The target was a Stress responsive A/B Barrel Domain protein from Pseudomonadota: MIEHCVFIRFQDDVVPEKCLQLVQAFEDLQGQMDGLVSISAGHNTPFEAKSHGFEYGFIARFTSNKALLAYQADPRHQVLGAALVAHAQGGLDGIFVFDLAHS

The starting binder was an antibody Fv, with its heavy chain (HC) and light chain (LC) each numbered sequentially: VH: EVQLQQSGPELVKPGASVKMSCKASGYTFTSYNMHWVKQKPGQGLEWIGYIDPKNGDTKYNEKFKGKATLTSDKSSSTAYMELSSLASEDSAVYYCARDLEGSAFAYWGQGTLVTVSA VL: NIMMTQSPSSLAVSAGEKVTMSCKSSQSSGLKGVIALVLAWYQQKPGQSPKLLIYWLDERASGVPDRFTGSGSGTDFTLTISSVQAEDLAVYYCHQYYYGPTFGGGTKLEIK

Computed backbone of the complex, before any changes:
């Protein structure tokens, strides 16, 4: 199992409703790809104030590395990824990715 | 300045083929997909497909599979579309268009008019 | 594929009037807002190539006047021109670019 965690530091002029819309759009991939178990999108609950500006994101769960690679190459994902880059602070610098492998 | 310069108009007979070009300048040719769009006179826009000039990968609208063939030449920064087995319904203006990294088409060529007549 | 339906097919207004035109997508269930996000509008003046006006639903492309506004949600989208100018004589197309790009049939705007 792989938890593909993607968190975004959006540009200051992107309003919260748009930020949420951008990450929630990834939930539309739910049930569209083999090996994609689930996608959940949302915003940070700032208990500890340690997000470093990455206040929105999603977690996608995959059964294997192969499934994650197929997801990344999918044209639908590429369009949604372009939307994130276009609205992230500093482009790719505003996108944090953490892939957690577990059993 | 991003520019897409298309080849001139074509007058062709039914059953023939035609190959048109789209020369790109003002950006890194291999960094963006090149799309092709059909517009019949007085009618709307219809997506044909795209080519990724980096690796030559293509994707086609199912309607145009077997009709259109997309290629490109990195060294000349030029994309090509060949239309085969031409018929009267293929008479149209054909545009090349560059996307914004998988998004909307921000840059368009001037169009190539293809007229199929006996 | 996702079908895009525009209405009306044509309209005529006087300069200075507000205009709205509609674009509807055939797909909503299982695509919870992604089409609303990846929507564009183009302007095509007579004898010219299409020009990008709006993308990402409601964001104006560079150099597009403030009188052009995109909006919508779900499957229903609107282009609004708040005070029509003579140079706005064109056909307007909506476009979804999520998967298998498709265009609406167009709305022709004429100035009386």
């Amino acid at each position: 199992m792989i938890e593909h965690c993607v968190f975004i530091r959006f540009q200051d002029d992107v309003v919260p409703e748009k930020c949420l819309q951008l990450v929630q759009a990834f939930e539309d991939l739910q049930g569209q790809m083999d090996g994609l178990v689930s996608i959940s999108a949302g915003h940070n609950t700032p208990f500890e104030a340690k997000s470093h500006g990455f206040e929105y994101g999603f977690i996608a769960r995959f059964t294997s590395n192969k499934a994650l690679l197929a997801y990344q190459a999918d044209p639908r994902h590429q369009v949604l990824g372009a939307a994130l880059v276009a609205h992230a602070q500093g482009g790719l610098d505003g996108i944090f990715v953490f892939d957690l492998a577990h059993s | 300045e991003v520019q897409l310069q298309q080849s001139g108009p074509e007058l062709v007979k039914p059953g023939a083929s035609v190959k048109m070009s789209c020369k790109a300048s003002g950006y890194t040719f291999t960094s963006y997909n090149m799309h092709w769009v059909k517009q019949k006179p007085g009618q709307g826009l219809e997506w044909i497909g795209y080519i990724d000039p980096k690796n030559g990968d293509t994707k086609y609208n199912e309607k145009f599979k077997g009709k259109a063939t997309l290629t490109s030449d990195k060294s000349s920064s030029t994309a090509y579309m060949e239309l085969s087995s031409l018929a009267s319904e293929d008479s149209a203006v054909y545009y090349c268009a560059r996307d914004l990294e998988g998004s909307a088409f921000a840059y368009w060529g001037q169009g190539t008019l293809v007229t199929v007549s006996a | 594929n996702i079908m895009m339906t525009q209405s009306p097919s044509s309209l005529a207004v006087s300069a200075g009037e507000k205009v709205t035109m509609s674009c509807k997508s055939s797909q909503s269930s299982g695509l919870k807002g992604v089409i609303a996000l990846v929507l564009a509008w183009y302007q095509q003046k007579p004898g010219q190539s299409p020009k990008l006006l709006i993308y990402w639903l409601d964001e104006r492309a560079s150099g597009v006047p403030d009188r052009f506004t995109g909006s919508g949600s779900g499957t229903d989208f609107t282009l609004t021109i708040s005070s029509v100018q003579a140079e706005d004589l064109a056909v307007y197309y909506c476009h979804q670019y999520y998967y298998g790009p498709t265009f609406g049939g167009g709305t022709k705007l004429e100035i009386k």

All structures and binding changes described here were predicted by computation, not observed in experiments.

In the first step, LC L31R and Y99I were evaluated together, and the predicted effect on binding was unfavorable. LC L31, in CDR-L1, had only grazed target D28, and LC Y99, in CDR-L3, had no steady contact. The variant could not be placed on the target with confidence, and such sparse contacts did not explain why. The starting design was kept.

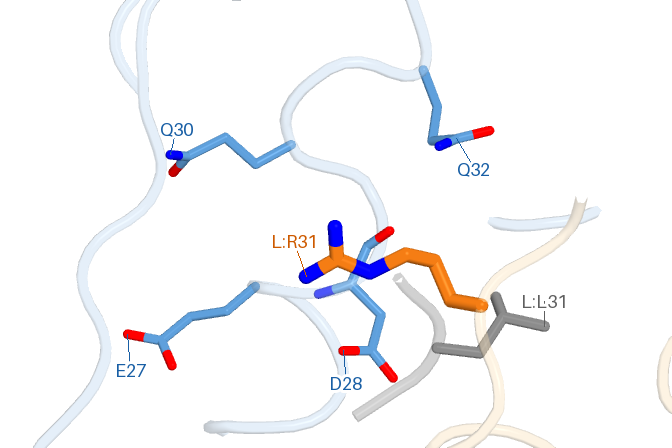
LC L31R near target E27, D28, Q30 and Q32, with the old side chain in gray, the new one in orange and target residues in blue. Each close-up shows one of several predicted models, with close polar atoms joined by dashes; the discussion ignores those that don't recur across predictions.

Swapped into the starting design, HC E101H with LC V34P and Y97F greatly impaired predicted binding. LC V34 had rested against target L80, HC E101 in CDR-H3 had brushed target A82, and LC Y97 had no regular partner. No reliable binding arrangement emerged. Proline restricts the backbone and may have distorted CDR-L1, but its effect could not be separated from the others. All three were dropped.

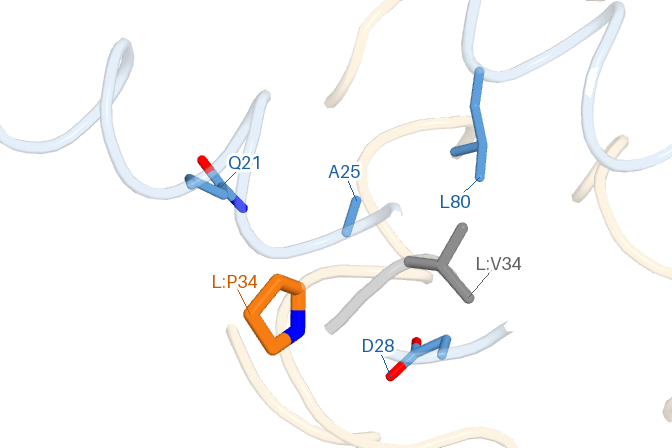
LC V34P, laid onto the earlier design's pose, near target Q21, A25, D28 and L80.

LC V34A alone yielded a binder expected to grip the target more firmly than the starting design. The alanine kept the contact with target L80, settled against target D28 and formed a backbone hydrogen bond to it. Trimming the branched valine probably let the loop's backbone approach the target helix more closely. This became the best design so far.

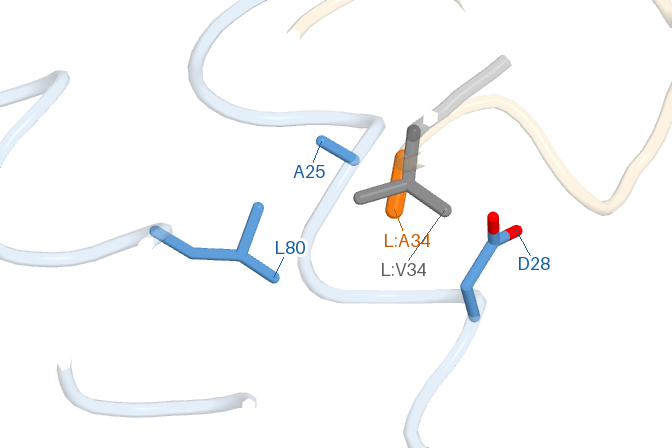
LC V34A beside target A25, D28 and L80.

The next step combined LC K32N, Y97M and Y99W, and its computed effect was unfavorable. LC N32 kept the lysine's backbone hydrogen bond to target D28 and added hydrogen bonds to target E27, D28 and the backbone of Q24. In CDR-L3, LC W99 lay against target R76 as the tyrosine had, but LC M97 hardly reached target V79, which LC Y97 had come to rest on. LC Y98 lost V79 too. That lost nonpolar packing may have outweighed the new polar bonds, and the set was discarded.

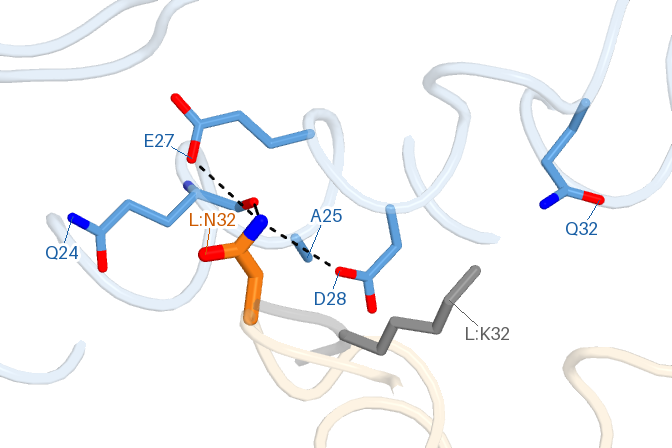
LC K32N among target Q24, A25, E27, D28 and Q32.

In predicted binding, the variant carrying LC K32N and A34E was severely impaired. Both positions had made backbone hydrogen bonds to target D28, and the variant had no dependable placement. Since LC N32 had been accommodated in the previous step, suspicion fell on the glutamate, which would put bulk and negative charge beside that aspartate. LC K32 and A34 stayed.

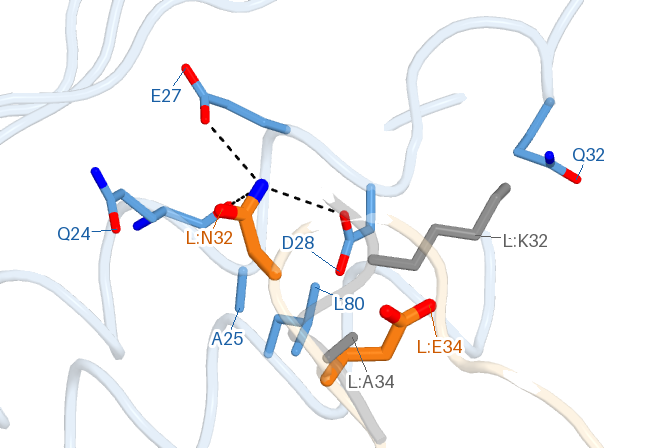
LC K32N and A34E near target Q24, E27, D28 and L80.

LC W56V, in CDR-L2, was evaluated by itself, and the prediction was strongly unfavorable. The tryptophan had spread over target A82, A83 and H87 while its backbone hydrogen-bonded to target K18. With valine, the complex could not be modelled confidently. Small alanines leave a shallow surface that suits a broad ring, and valine was probably too short to cover it. LC W56 was retained.

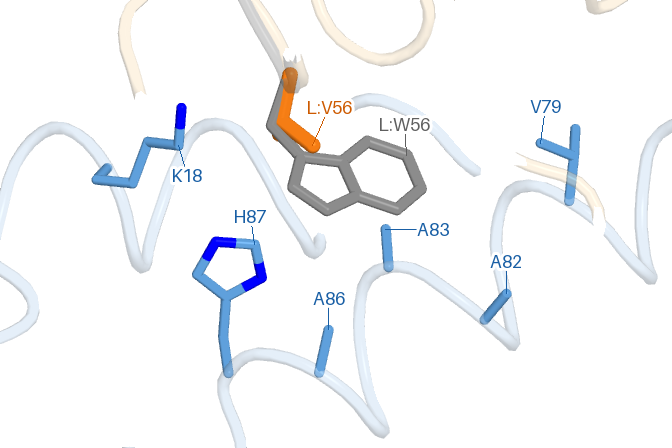
LC W56V, laid onto the earlier design's pose, near target K18, A82, A83 and H87.

Introduced into the best design so far, LC G33R, V38A and Y98F greatly boosted predicted binding. LC R33 kept the glycine's backbone hydrogen bond to target D28 and added salt bridges to target E27 and D28. LC A38 drew back from target V79, while LC F98 met target R76, V79 and L80 just as the tyrosine had. Elsewhere, LC L31 gained contact with target Q32, and LC W56 with target V79. A positive charge beside two acidic residues was the likeliest explanation, although no variant isolated it. All three substitutions were carried forward.

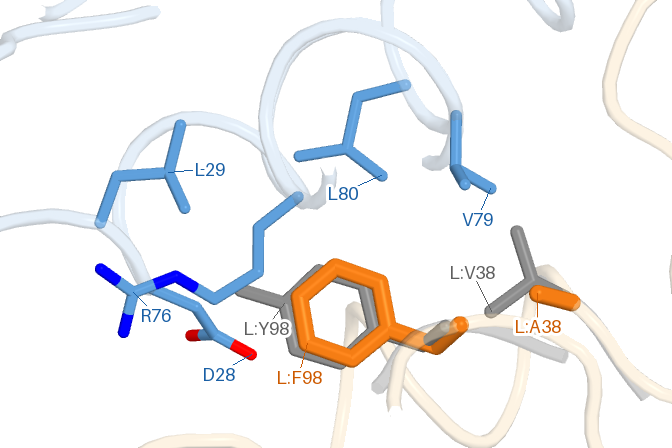
LC Y98F and V38A near target R76, V79 and L80.

LC L31D, F98L and Y99V gave a binder predicted to hold the target less firmly than the best design so far. LC D31 traded packing against target Q32 for a hydrogen bond to it, and the two CDR-L3 positions kept their partners. The smaller side chains may have covered target R76 and its neighbors less fully than rings did, or the aspartate may have been repelled by target E27 and D28. None was kept.

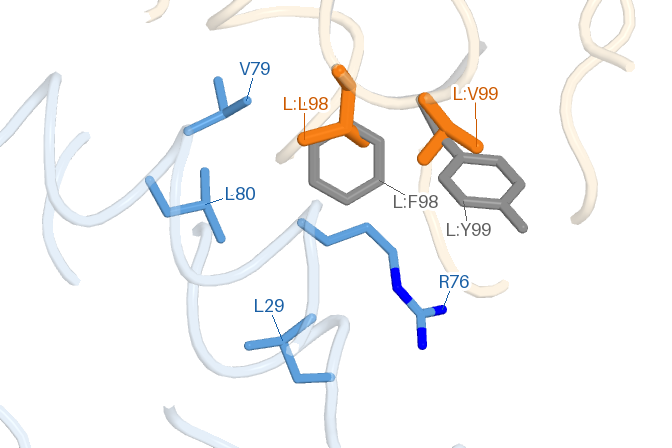
LC F98L and Y99V near target L29, R76, V79 and L80.

For LC G30M, K32R and D58L, the modelled effect on binding was highly unfavorable. The two CDR-L1 positions made only glancing contacts before and after. In CDR-L2, however, LC D58 had formed a salt bridge with target K18, which the uncharged leucine merely skimmed. Losing that charge pair was the most plausible cause, and a new contact between LC L37 and target A83 did not make up the difference. The variant was set aside.

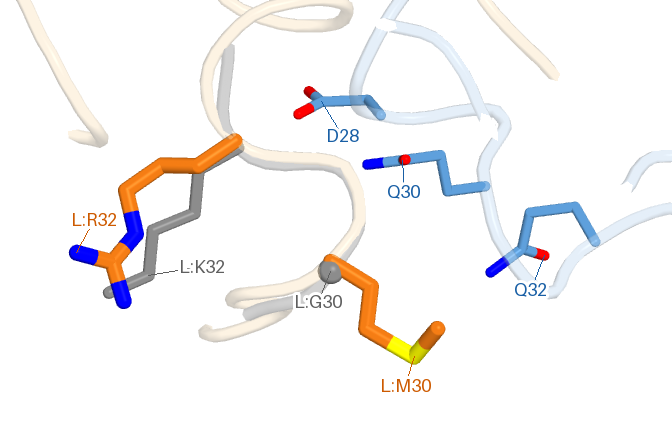
LC G30M and K32R near target D28, Q30 and Q32.

As for computed binding, the HC G102L variant was essentially unchanged. The glycine, in CDR-H3, had scarcely reached target V79 and A82, whereas leucine leaned on target Q78 and A82. LC L37 also gained target Q21, but LC W56 lost target V79 and A82, and LC L31 lost target Q32. Gains and losses apparently cancelled, so the best design so far stood.

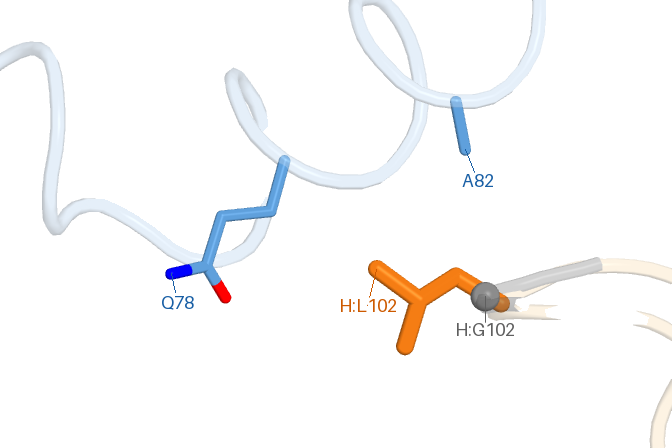
HC G102L beside target Q78 and A82.

LC A34V, E59D and F98Y were assessed as a group, and the predicted result was very unfavorable. LC D59 preserved the glutamate's salt bridge with target K18 and hydrogen bond to target H87. LC Y98 lost the phenylalanine's contact with target L80, while LC V34 touched more than alanine had, adding target A25 and L80. More contacts need not mean a better fit: valine had already fared worse than alanine here, and may have crowded the loop. The group was rejected.

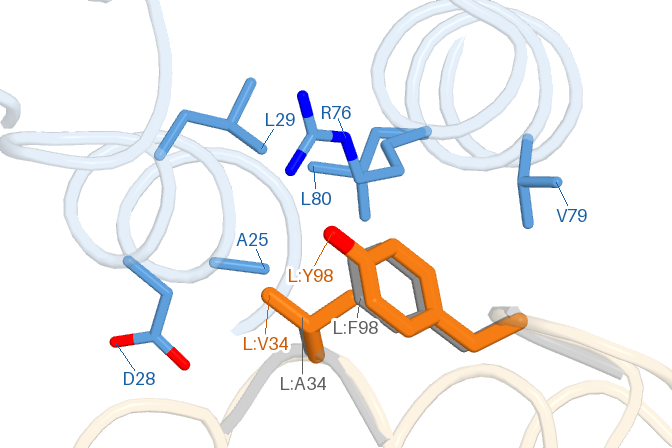
LC F98Y and A34V near target A25, D28, R76, V79 and L80.

Placed in the best design so far, LC L39I and E59D strengthened predicted binding. LC position 39 had no steady target contact with either side chain, and LC D59 again kept the glutamate's partners. The gains lay elsewhere, with LC R33 packing against target D28, LC L37 against target Q21 and LC W56 against target A86. One or both substitutions may have subtly reseated the loops. Both were adopted, and the result made LC E59D a less likely cause of the preceding loss.

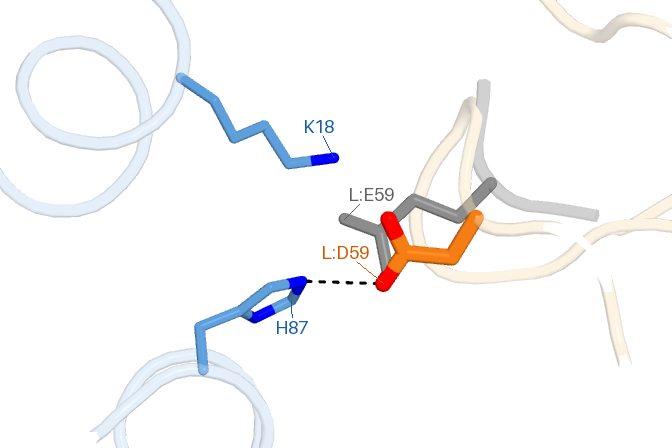
LC E59D beside target K18 and H87.

LC W56Y with D59Y produced a binder expected to grip far less firmly than the best design so far. LC Y56 kept most of the tryptophan's contacts and hydrogen-bonded to the backbone of target A82, but lost target V79. LC Y59 still lay against target H87, yet gave up both the hydrogen bond to it and the salt bridge with target K18. LC K32 also lost its backbone bond to target D28. The missing polar links probably mattered, though the smaller ring could have contributed. Neither substitution was kept.

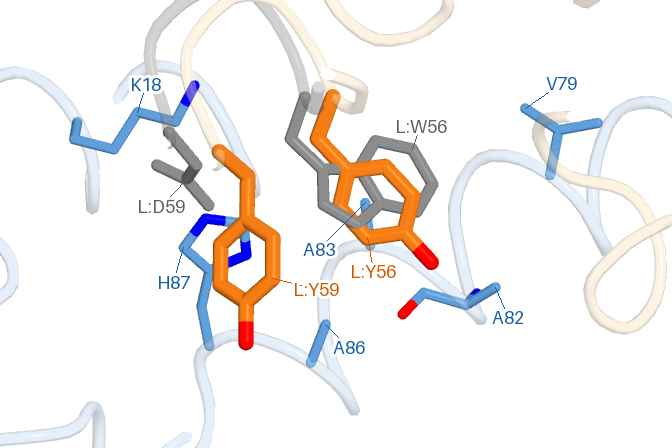
LC W56Y and D59Y near target K18, V79, A82 and H87.

Next came HC K54E and G102L with LC S29R, whose predicted effect was roughly neutral. HC position 54, in CDR-H2, made no steady contact either way. HC L102 reached target Q78, and LC R29 turned a faint contact with target Q32 into a backbone hydrogen bond. These additions, perhaps too peripheral to matter, left the best design so far in place.

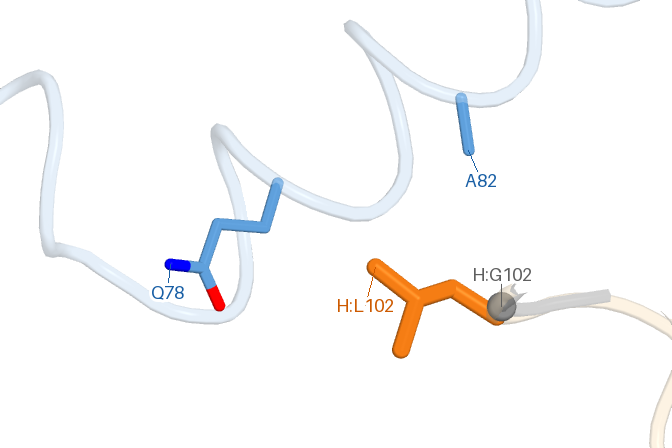
HC G102L with target Q78 and A82.

In modelled binding, the variant with HC G102L plus LC K32E and P101H was improved. HC L102 rested on target Q78 and A82, LC E32 kept the backbone bond to target D28, and LC H101, like the proline, had no steady contact. LC R33 lost its packing against target D28 but kept its salt bridges. Because HC G102L had been neutral alone in an earlier background, the LC substitutions or the combination may have been responsible, but the contacts did not show how. All three were carried forward.

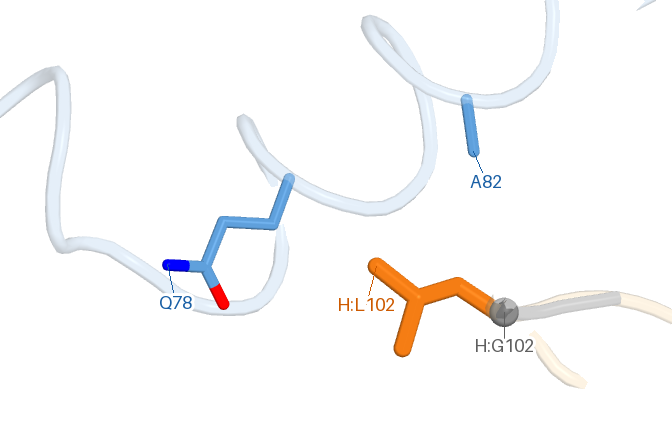
HC G102L next to target Q78 and A82.

LC D58E was evaluated alone, and the prediction was about neutral. The longer glutamate kept the salt bridge with target K18, but neighboring LC D59 lost its own bridge to that lysine. Either acid seemed acceptable at LC position 58, and the aspartate stayed.

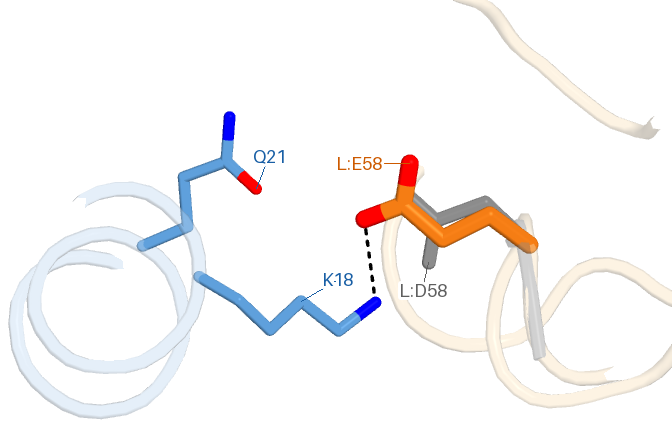
LC D58E near target K18 and Q21.

The best design overall carried HC G102L and LC K32E, G33R, V34A, V38A, L39I, E59D, Y98F and P101H. It was predicted to bind far better than the start, through a confidently modelled interface.

Its sequence was: VH: EVQLQQSGPELVKPGASVKMSCKASGYTFTSYNMHWVKQKPGQGLEWIGYIDPKNGDTKYNEKFKGKATLTSDKSSSTAYMELSSLASEDSAVYYCARDLELSAFAYWGQGTLVTVSA VL: NIMMTQSPSSLAVSAGEKVTMSCKSSQSSGLERAIALAIAWYQQKPGQSPKLLIYWLDDRASGVPDRFTGSGSGTDFTLTISSVQAEDLAVYYCHQYFYGHTFGGGTKLEIK

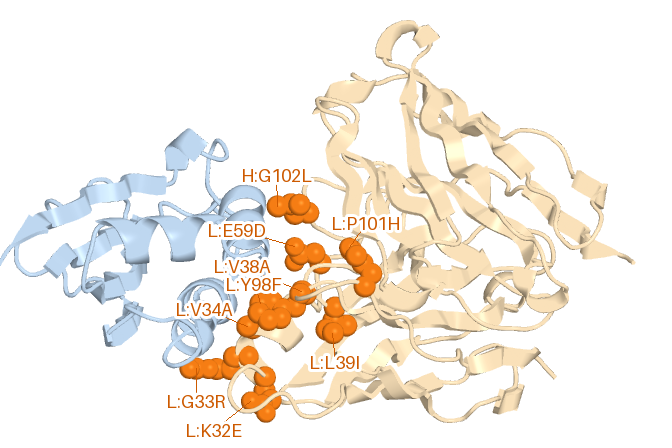
The whole final complex, with the target in pale blue, the binder in pale orange and side chains that differ from the start as orange spheres.

The predictions favored a binder that engaged this target's helices mainly through the LC. At the acidic target pair E27 and D28, they favored arginine at LC 33, a small alanine at LC 34, and backbone hydrogen bonds from LC 32 to 34. Around target K18 and H87, they favored acidic residues at LC 58 and 59, with a broad tryptophan at LC 56 also covering target V79, A82, A83 and A86. Aromatic LC F98 and Y99 suited the patch around target R76, while leucines at LC 31, LC 37 and HC 102 supplied further packing.

The clearest choices to avoid were valine at LC 56 or LC 34, each compared in isolation. Less certainly, because they came in groups, the predictions disfavored proline or glutamate at LC 34, uncharged replacements at LC 58 or 59, charged ones at LC 31, and aliphatic side chains in place of the rings at LC 97 to 99.